# Shaping a minibinder for a DUF779 protein

The target is a DUF779 domain-containing protein from Actinomycetes.

Target sequence: MEPTVEGEDFSRVAFTRAALTQIQRLIDRNGPLMFHQSGGCCDGSSPMCFPAGDFLTGDADVRMGHVEVPLPDGSTSPLDFWMSREQFAYWRHTHLTIDLVDGRGGGFSLESPDGKRFLTRSRMLED

Starting minibinder: QYEEKEFKLFVKLAKKNLKKGKIAKRQYELAEEMLDFLIKDGDKATDEEYKEFYGFLRHIAIEVQ

In silico complex, binder last:
Amino acid sequence: MEPTVEGEDFSRVAFTRAALTQIQRLIDRNGPLMFHQSGGCCDGSSPMCFPAGDFLTGDADVRMGHVEVPLPDGSTSPLDFWMSREQFAYWRHTHLTIDLVDGRGGGFSLESPDGKRFLTRSRMLED
Amino acid sequence: QYEEKEFKLFVKLAKKNLKKGKIAKRQYELAEEMLDFLIKDGDKATDEEYKEFYGFLRHIAIEVQ
């Protein structure tokens, strides 16, 4: 994803192919999406996926990345990845790769009814 | 692990933040759904789901203020 943190020119968030495929499917159903992570730690935690605008962001949030998601019709859909400022302060030295795994289907993220779960995989950023 | 009292407090505080325009209506609706799930089926949540729900609820209750 393109960097969106002030003063930074490096990427903090990426998606696996499996995650991108699920994102495109969810855009087809819901329109533009957003992600927000406000809990958990890096490995094994999950961001929540919402229709854009269903999660109001403000001073307590950091936009970690932006991407224009390519769609089958040749257009794009904007996607922002947000993190709470408290979580960002804790994880500011990490890179996040968002993967897709099987889930139990009972969560509150948009992918849950498909029996899927977005999953954070982390690594330390190089200084 | 059984933190029903704290989750109820977070939902109450989130309602105040909704009235102040600090969170969206859908964020509050999800908070109520999460609380209902935790009361009825909370023993079925994974540890990671608990962390996710706790983080979400705490954020909209406390951190946005």

However plausible they seem, the structures and binding effects described here are computed, not measured.

## The end of helix 3 and the face of helix 2

Step 1 makes G55L and E63K in the binder's helix 3, and the design ranks lower than the start. Gly55 had a backbone hydrogen bond to target Ser38, whereas Leu55 rests against target Gly39. Lys63 trades an unfavorable approach to the acidic target Glu86 for a salt bridge with target Asp61 and a hydrogen bond to the backbone of target Leu56. That looks attractive, so the cost may lie in leucine's bulk, though the two effects cannot be separated. The start remains the running best.

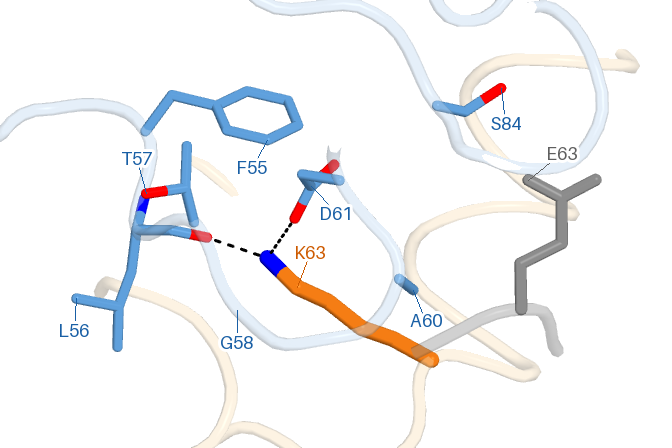
E63K near target Leu56 and Asp61, with the old side chain in gray, the new one in orange and target residues in blue. Throughout, dashed lines are the polar contacts of just the one model drawn; the discussion ignores those that don't recur across predictions.

Step 2 pairs Q27S in helix 2 with A45I in a loop, and computed binding goes down. Gln27 lay against target Phe55 and Leu56 and hydrogen-bonded to the latter's backbone. Serine seems too short for that job, only grazing target Asp54 and Phe55, while Ile45 hardly reaches target Arg104. Neither mutation is kept.

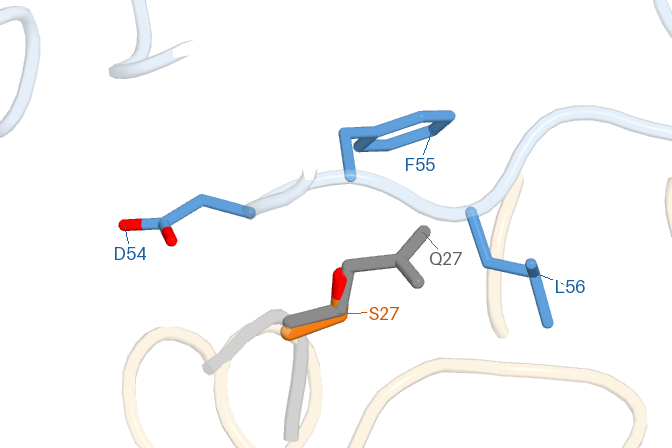
Q27S beside target Asp54, Phe55 and Leu56.

With Y2F, L30I and E63D, step 3 ranks higher and becomes the running best. Binder position 2 makes no lasting contact, and Ile30 meets target Phe50 and Phe108 just as leucine did. Asp63 is still near target Glu86 but no longer presses against it. A shorter acid may ease the repulsion, although no single mutation can claim the gain.

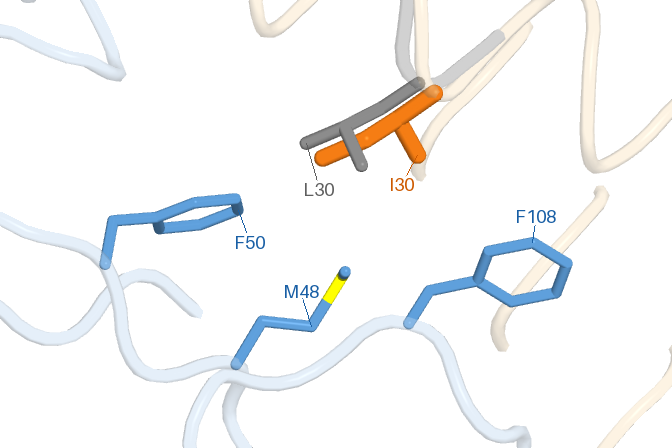
L30I among target Met48, Phe50 and Phe108.

Step 4 tries M34V, K44Q and E48Y, a set that is inferior by the score and is dropped. In helix 2, Met34 reached both Met48 and Phe108 on the target, but the shorter valine reaches only Phe108. Gln44 merely brushes target Arg104. In helix 3, Tyr48 exchanges glutamate's contacts with target Cys41 and Ser45 for new ones with Asp43 and Gly44. Lost hydrophobic packing is one plausible cost.

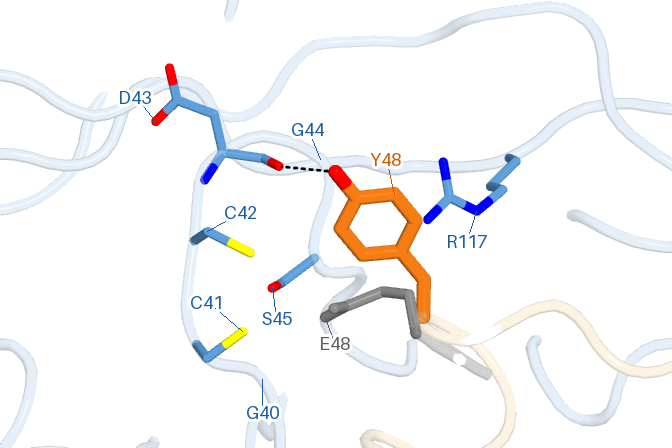
E48Y alongside target Arg117 and the target loop from Gly40 to Ser45.

## The middle of helix 3

Step 5 changes one residue, H59Y, and the result is predicted to bind more weakly. His59 nestled among target His36, Ser38, Phe55, Ala60 and Ser84 while hydrogen-bonding to target Asp61. Tyrosine keeps that bond and most of those neighbors, but leans on Asp61 instead of Ala60. With contacts so similar, the larger ring may simply fit less comfortably. Histidine stays.

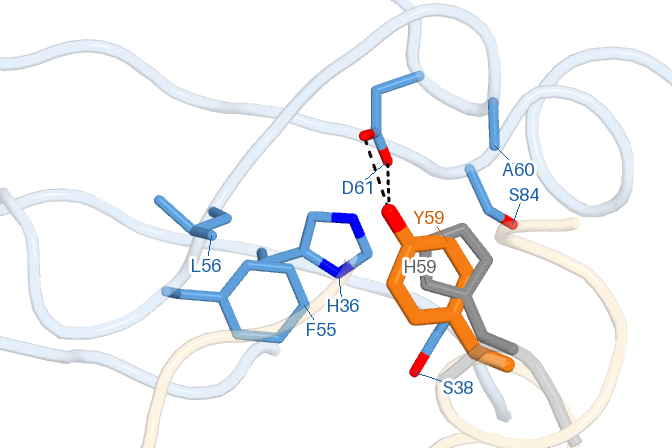
H59Y surrounded by target His36, Ser38, Phe55, Ala60, Asp61 and Ser84.

Step 6 combines I30W, E52T and H59T, and computed binding goes down sharply. Thr59 retains target Ser38 and bonds to the backbone of target Gly39, but gives up histidine's other partners, including Asp61. The bulky Trp30 exchanges target Phe108 for Asp54, while Thr52 adds contact with target Ser45 and Met48. Vacating the histidine's site is a likely contributor, and the set is discarded.

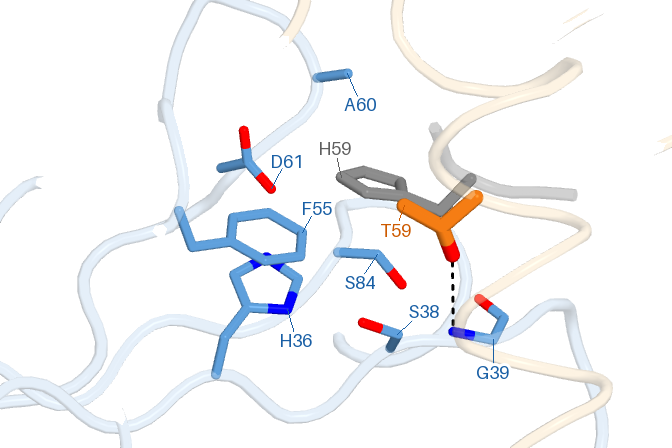
H59T with target His36, Ser38, Gly39, Phe55 and Asp61.

In step 7, E52T returns alongside D47E, and the pair is superior by the score. Both enter the running best. Binder position 47 has no stable partner before or after. Glu52 touched and hydrogen-bonded to target Ser46, whereas Thr52 sits against target Met48, a reasonable match for its methyl group. Binder Phe37 and Phe56 also gain contact with target Phe108 and Phe50, respectively. This suggests that the trouble in step 6 involved the other two mutations.

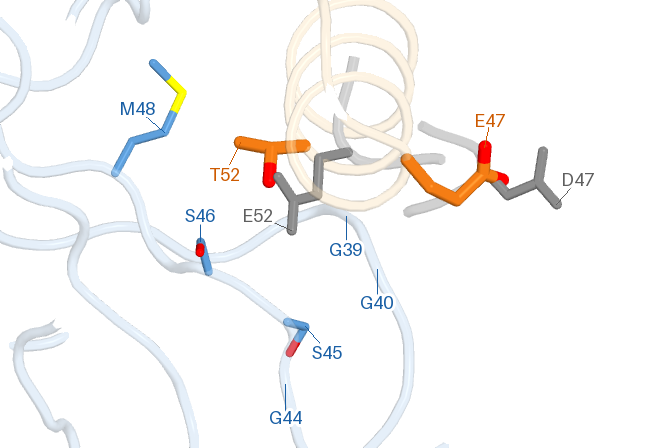
E52T and D47E, shown with target Ser45, Ser46 and Met48.

Step 8 introduces D43E and F53N, and the ranking is essentially unchanged. Binder position 43 stays off the interface, and Asn53 touches target Phe108 as phenylalanine did, so an aromatic ring seems dispensable here. Binder Glu48 gains a salt bridge to target Arg117, while binder Gly55 and Phe56 lose their backbone hydrogen bonds to target Ser38. These shifts may cancel out. The running best is still that of step 7.

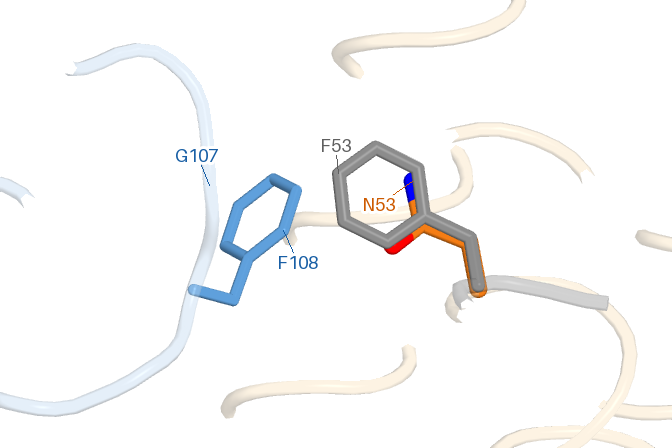
F53N next to target Gly107 and Phe108.

F56S and R58K make up step 9, which ranks far lower and is set aside. Lys58 preserves arginine's salt bridge to target Glu86, so suspicion falls on the other mutation. Phe56 covered a hydrophobic patch formed by target Met48, Phe50 and Phe55. A small, polar serine only skims target Ser38 and Met48, presumably leaving much of that patch uncovered.

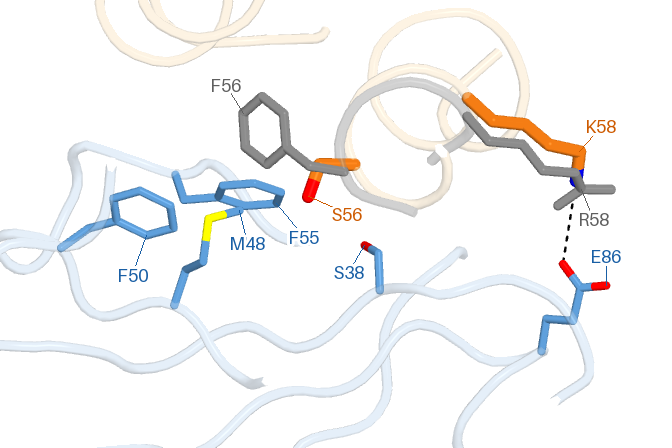
F56S and R58K facing target Ser38, Met48, Phe50, Phe55 and Glu86.

## Across both contact helices

Step 10 tests F37L and D63R, and this design is predicted to bind much more weakly. Leu37 still meets target Phe108. Arg63 removes the like-charge pairing with target Glu86, yet forms no salt bridge and scarcely reaches target Ala60. The binder's backbone bonds to target Ser38 disappear, but they also did in step 8 without a net penalty. The contacts do not explain so large a drop, and neither mutation is retained.

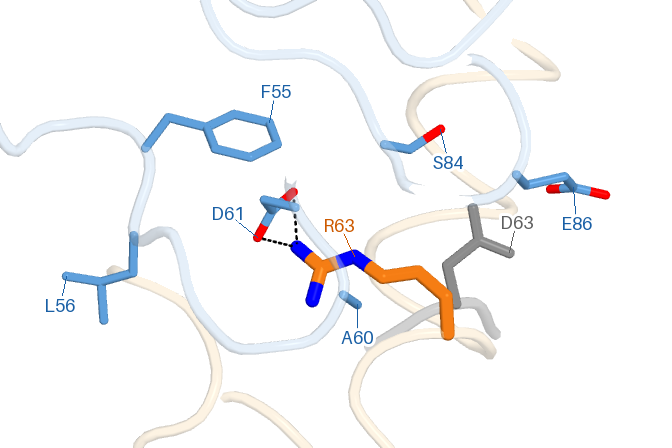
D63R in the vicinity of target Ala60, Asp61 and Glu86.

Step 11, carrying M34V and T52N, is greatly inferior by the score. Met34 and Thr52 both lay against target Met48, and neither replacement does. Val34 keeps only target Phe108, and Asn52 hovers near target Gly39, Gly40, Ser45 and Ser46. Two binder rings, Phe37 and Phe56, also each lose an aromatic partner. As in steps 4 and 9, thinner packing around target Met48 is a plausible cause, and the running best stands.

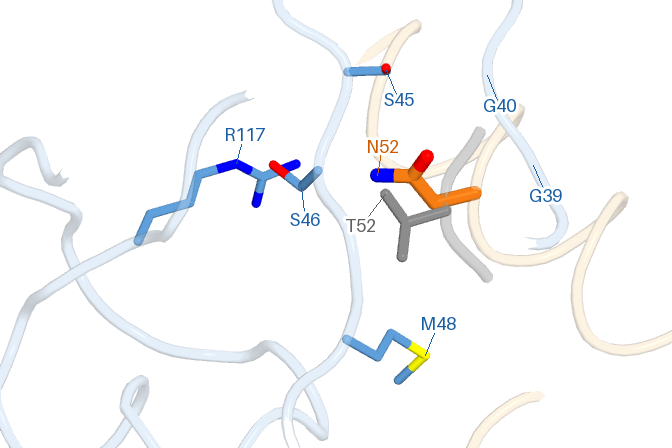
T52N with target Gly39, Gly40, Ser45, Ser46 and Met48.

Step 12 brings back F53N, now with Q1G, and computed binding goes up. Both are carried forward. Asn53 again keeps the contact with target Phe108, binder Glu48 bonds to target Ser46 and Arg117, and binder Lys51 picks up target Gly44. The backbone bonds to target Ser38 are lost once more. Much of this also happened in step 8, and the binder's first residue holds no contact, so the reason for the different outcome is unclear.

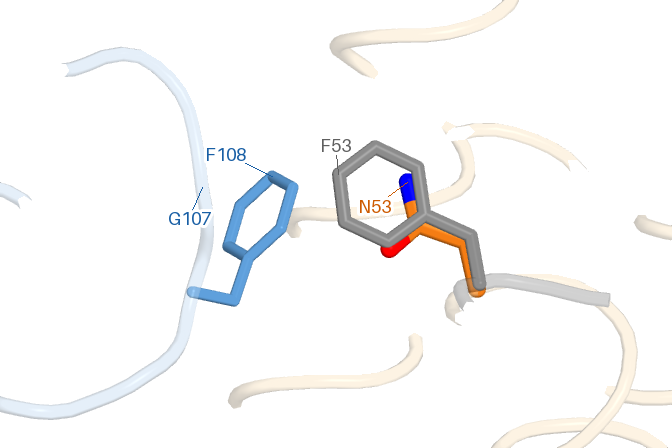
F53N and the nearby target residues Gly107 and Phe108.

## Around the target's Arg104 loop

Step 13 puts F37V in helix 2 and E49Y in helix 3, and the design ranks far below the running best. Phe37 had rested on target Phe108, and Glu49 had formed a salt bridge with target Arg104. Valine offers less surface and tyrosine lacks the negative charge, so either could hurt. However, the variant cannot be placed reliably on the target, leaving its contacts unknown. It goes no further.

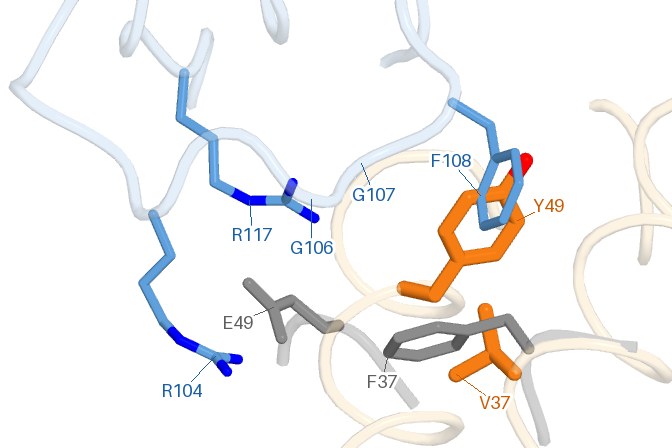
E49Y and F37V, with the variant overlaid on the earlier design's pose near target Arg104, Gly106 and Phe108.

After E49K and G55H in step 14, computed binding falls steeply, and both are rejected. Lys49 reverses the charge that paired with target Arg104 and makes only glancing contact with target Gly106. His55 places a ring against target Gly39, where glycine had made only light contact. The whole binder shifts, and its Lys44 and Lys51 lose contacts too. Charge repulsion, crowding or both could be responsible.

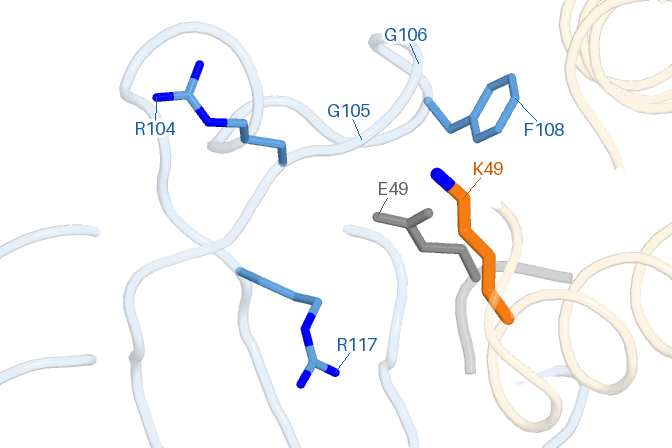
E49K near target Arg104, Gly106 and Arg117.

Step 15 makes the single mutation L38Y in helix 2, and the design is predicted to bind more tightly, becoming the running best. Neither side chain holds a contact with the target, so the effect is probably indirect, perhaps through how the helices settle. Binder Ala24, Phe37 and Thr46 gain contacts with target Asp54, Gly106 and Arg104, respectively. Among the losses is binder Glu49's salt bridge to target Arg104, which therefore appears not to be essential.

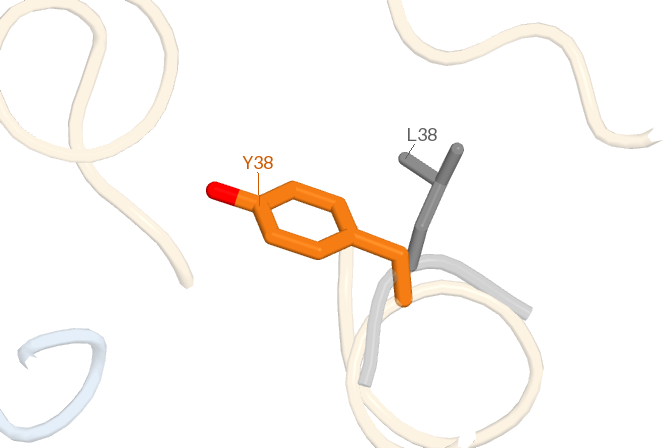
L38Y on the binder, with no target residue close enough to be drawn.

## The loop before helix 2

Step 16 tries A24Q, and computed binding holds about level. Glutamine touches target Asp54 and Leu56 just as alanine did, finding no new partner for its amide. The running best keeps alanine.

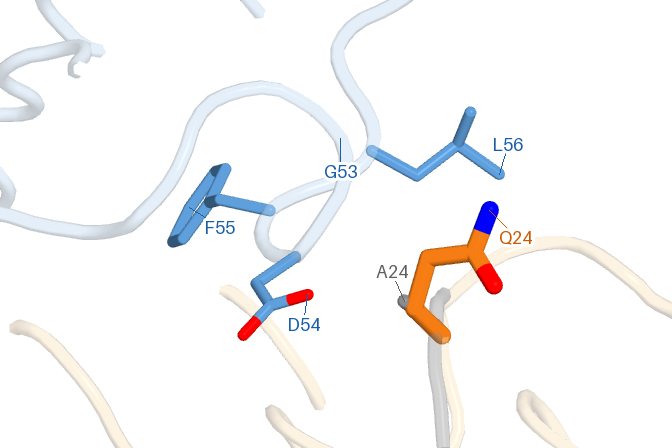
A24Q beside target Gly53, Asp54, Phe55 and Leu56.

## The whole interface

The best design overall comes from step 15. It carries Q1G, Y2F, L30I, L38Y, D47E, E52T, F53N and E63D, ranks far higher than the start, and has a confidently predicted interface.

Final sequence: GFEEKEFKLFVKLAKKNLKKGKIAKRQYEIAEEMLDFYIKDGDKATEEEYKTNYGFLRHIAIDVQ

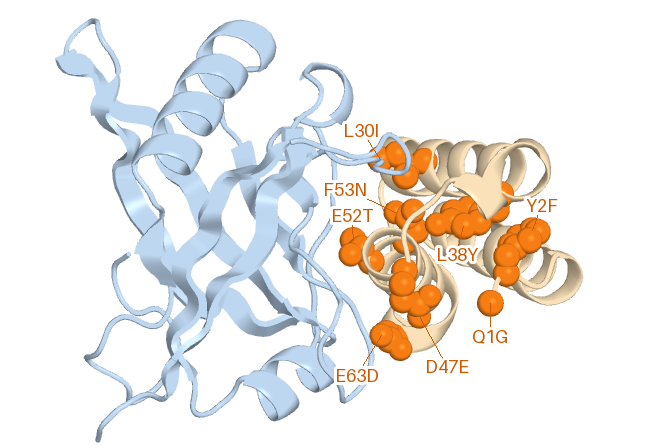
The final complex, with the target in pale blue, the binder in pale orange and side chains that differ from the start as orange spheres.

The predictions favor a binder that covers the target's hydrophobic Met48, Phe50, Phe55 and Phe108. On the binder, that means an aromatic ring at Phe56, a long nonpolar chain at Met34, and support from Ile30, Phe37 and the compact Thr52.

Around this core, they favor polar residues of suitable reach. Binder His59 bonds to target Asp61 and outranks tyrosine in a direct comparison. Binder Gln27 and Asn53 bond to the target backbone at Leu56 and Gly106, while binder Glu48 and Arg58 pair with target Arg117 and Glu86.

The binder changes to avoid appear to be shorter side chains at positions 27, 34, 56 and 59, bulk in place of Gly55, and lysine or tyrosine at 49, although these were all tested alongside other mutations. Designs with a positive charge at 63 also rank lower, despite the target's acids nearby. Positions off the interface deserve attention too, since the predictions favor tyrosine at binder position 38 without any direct contact.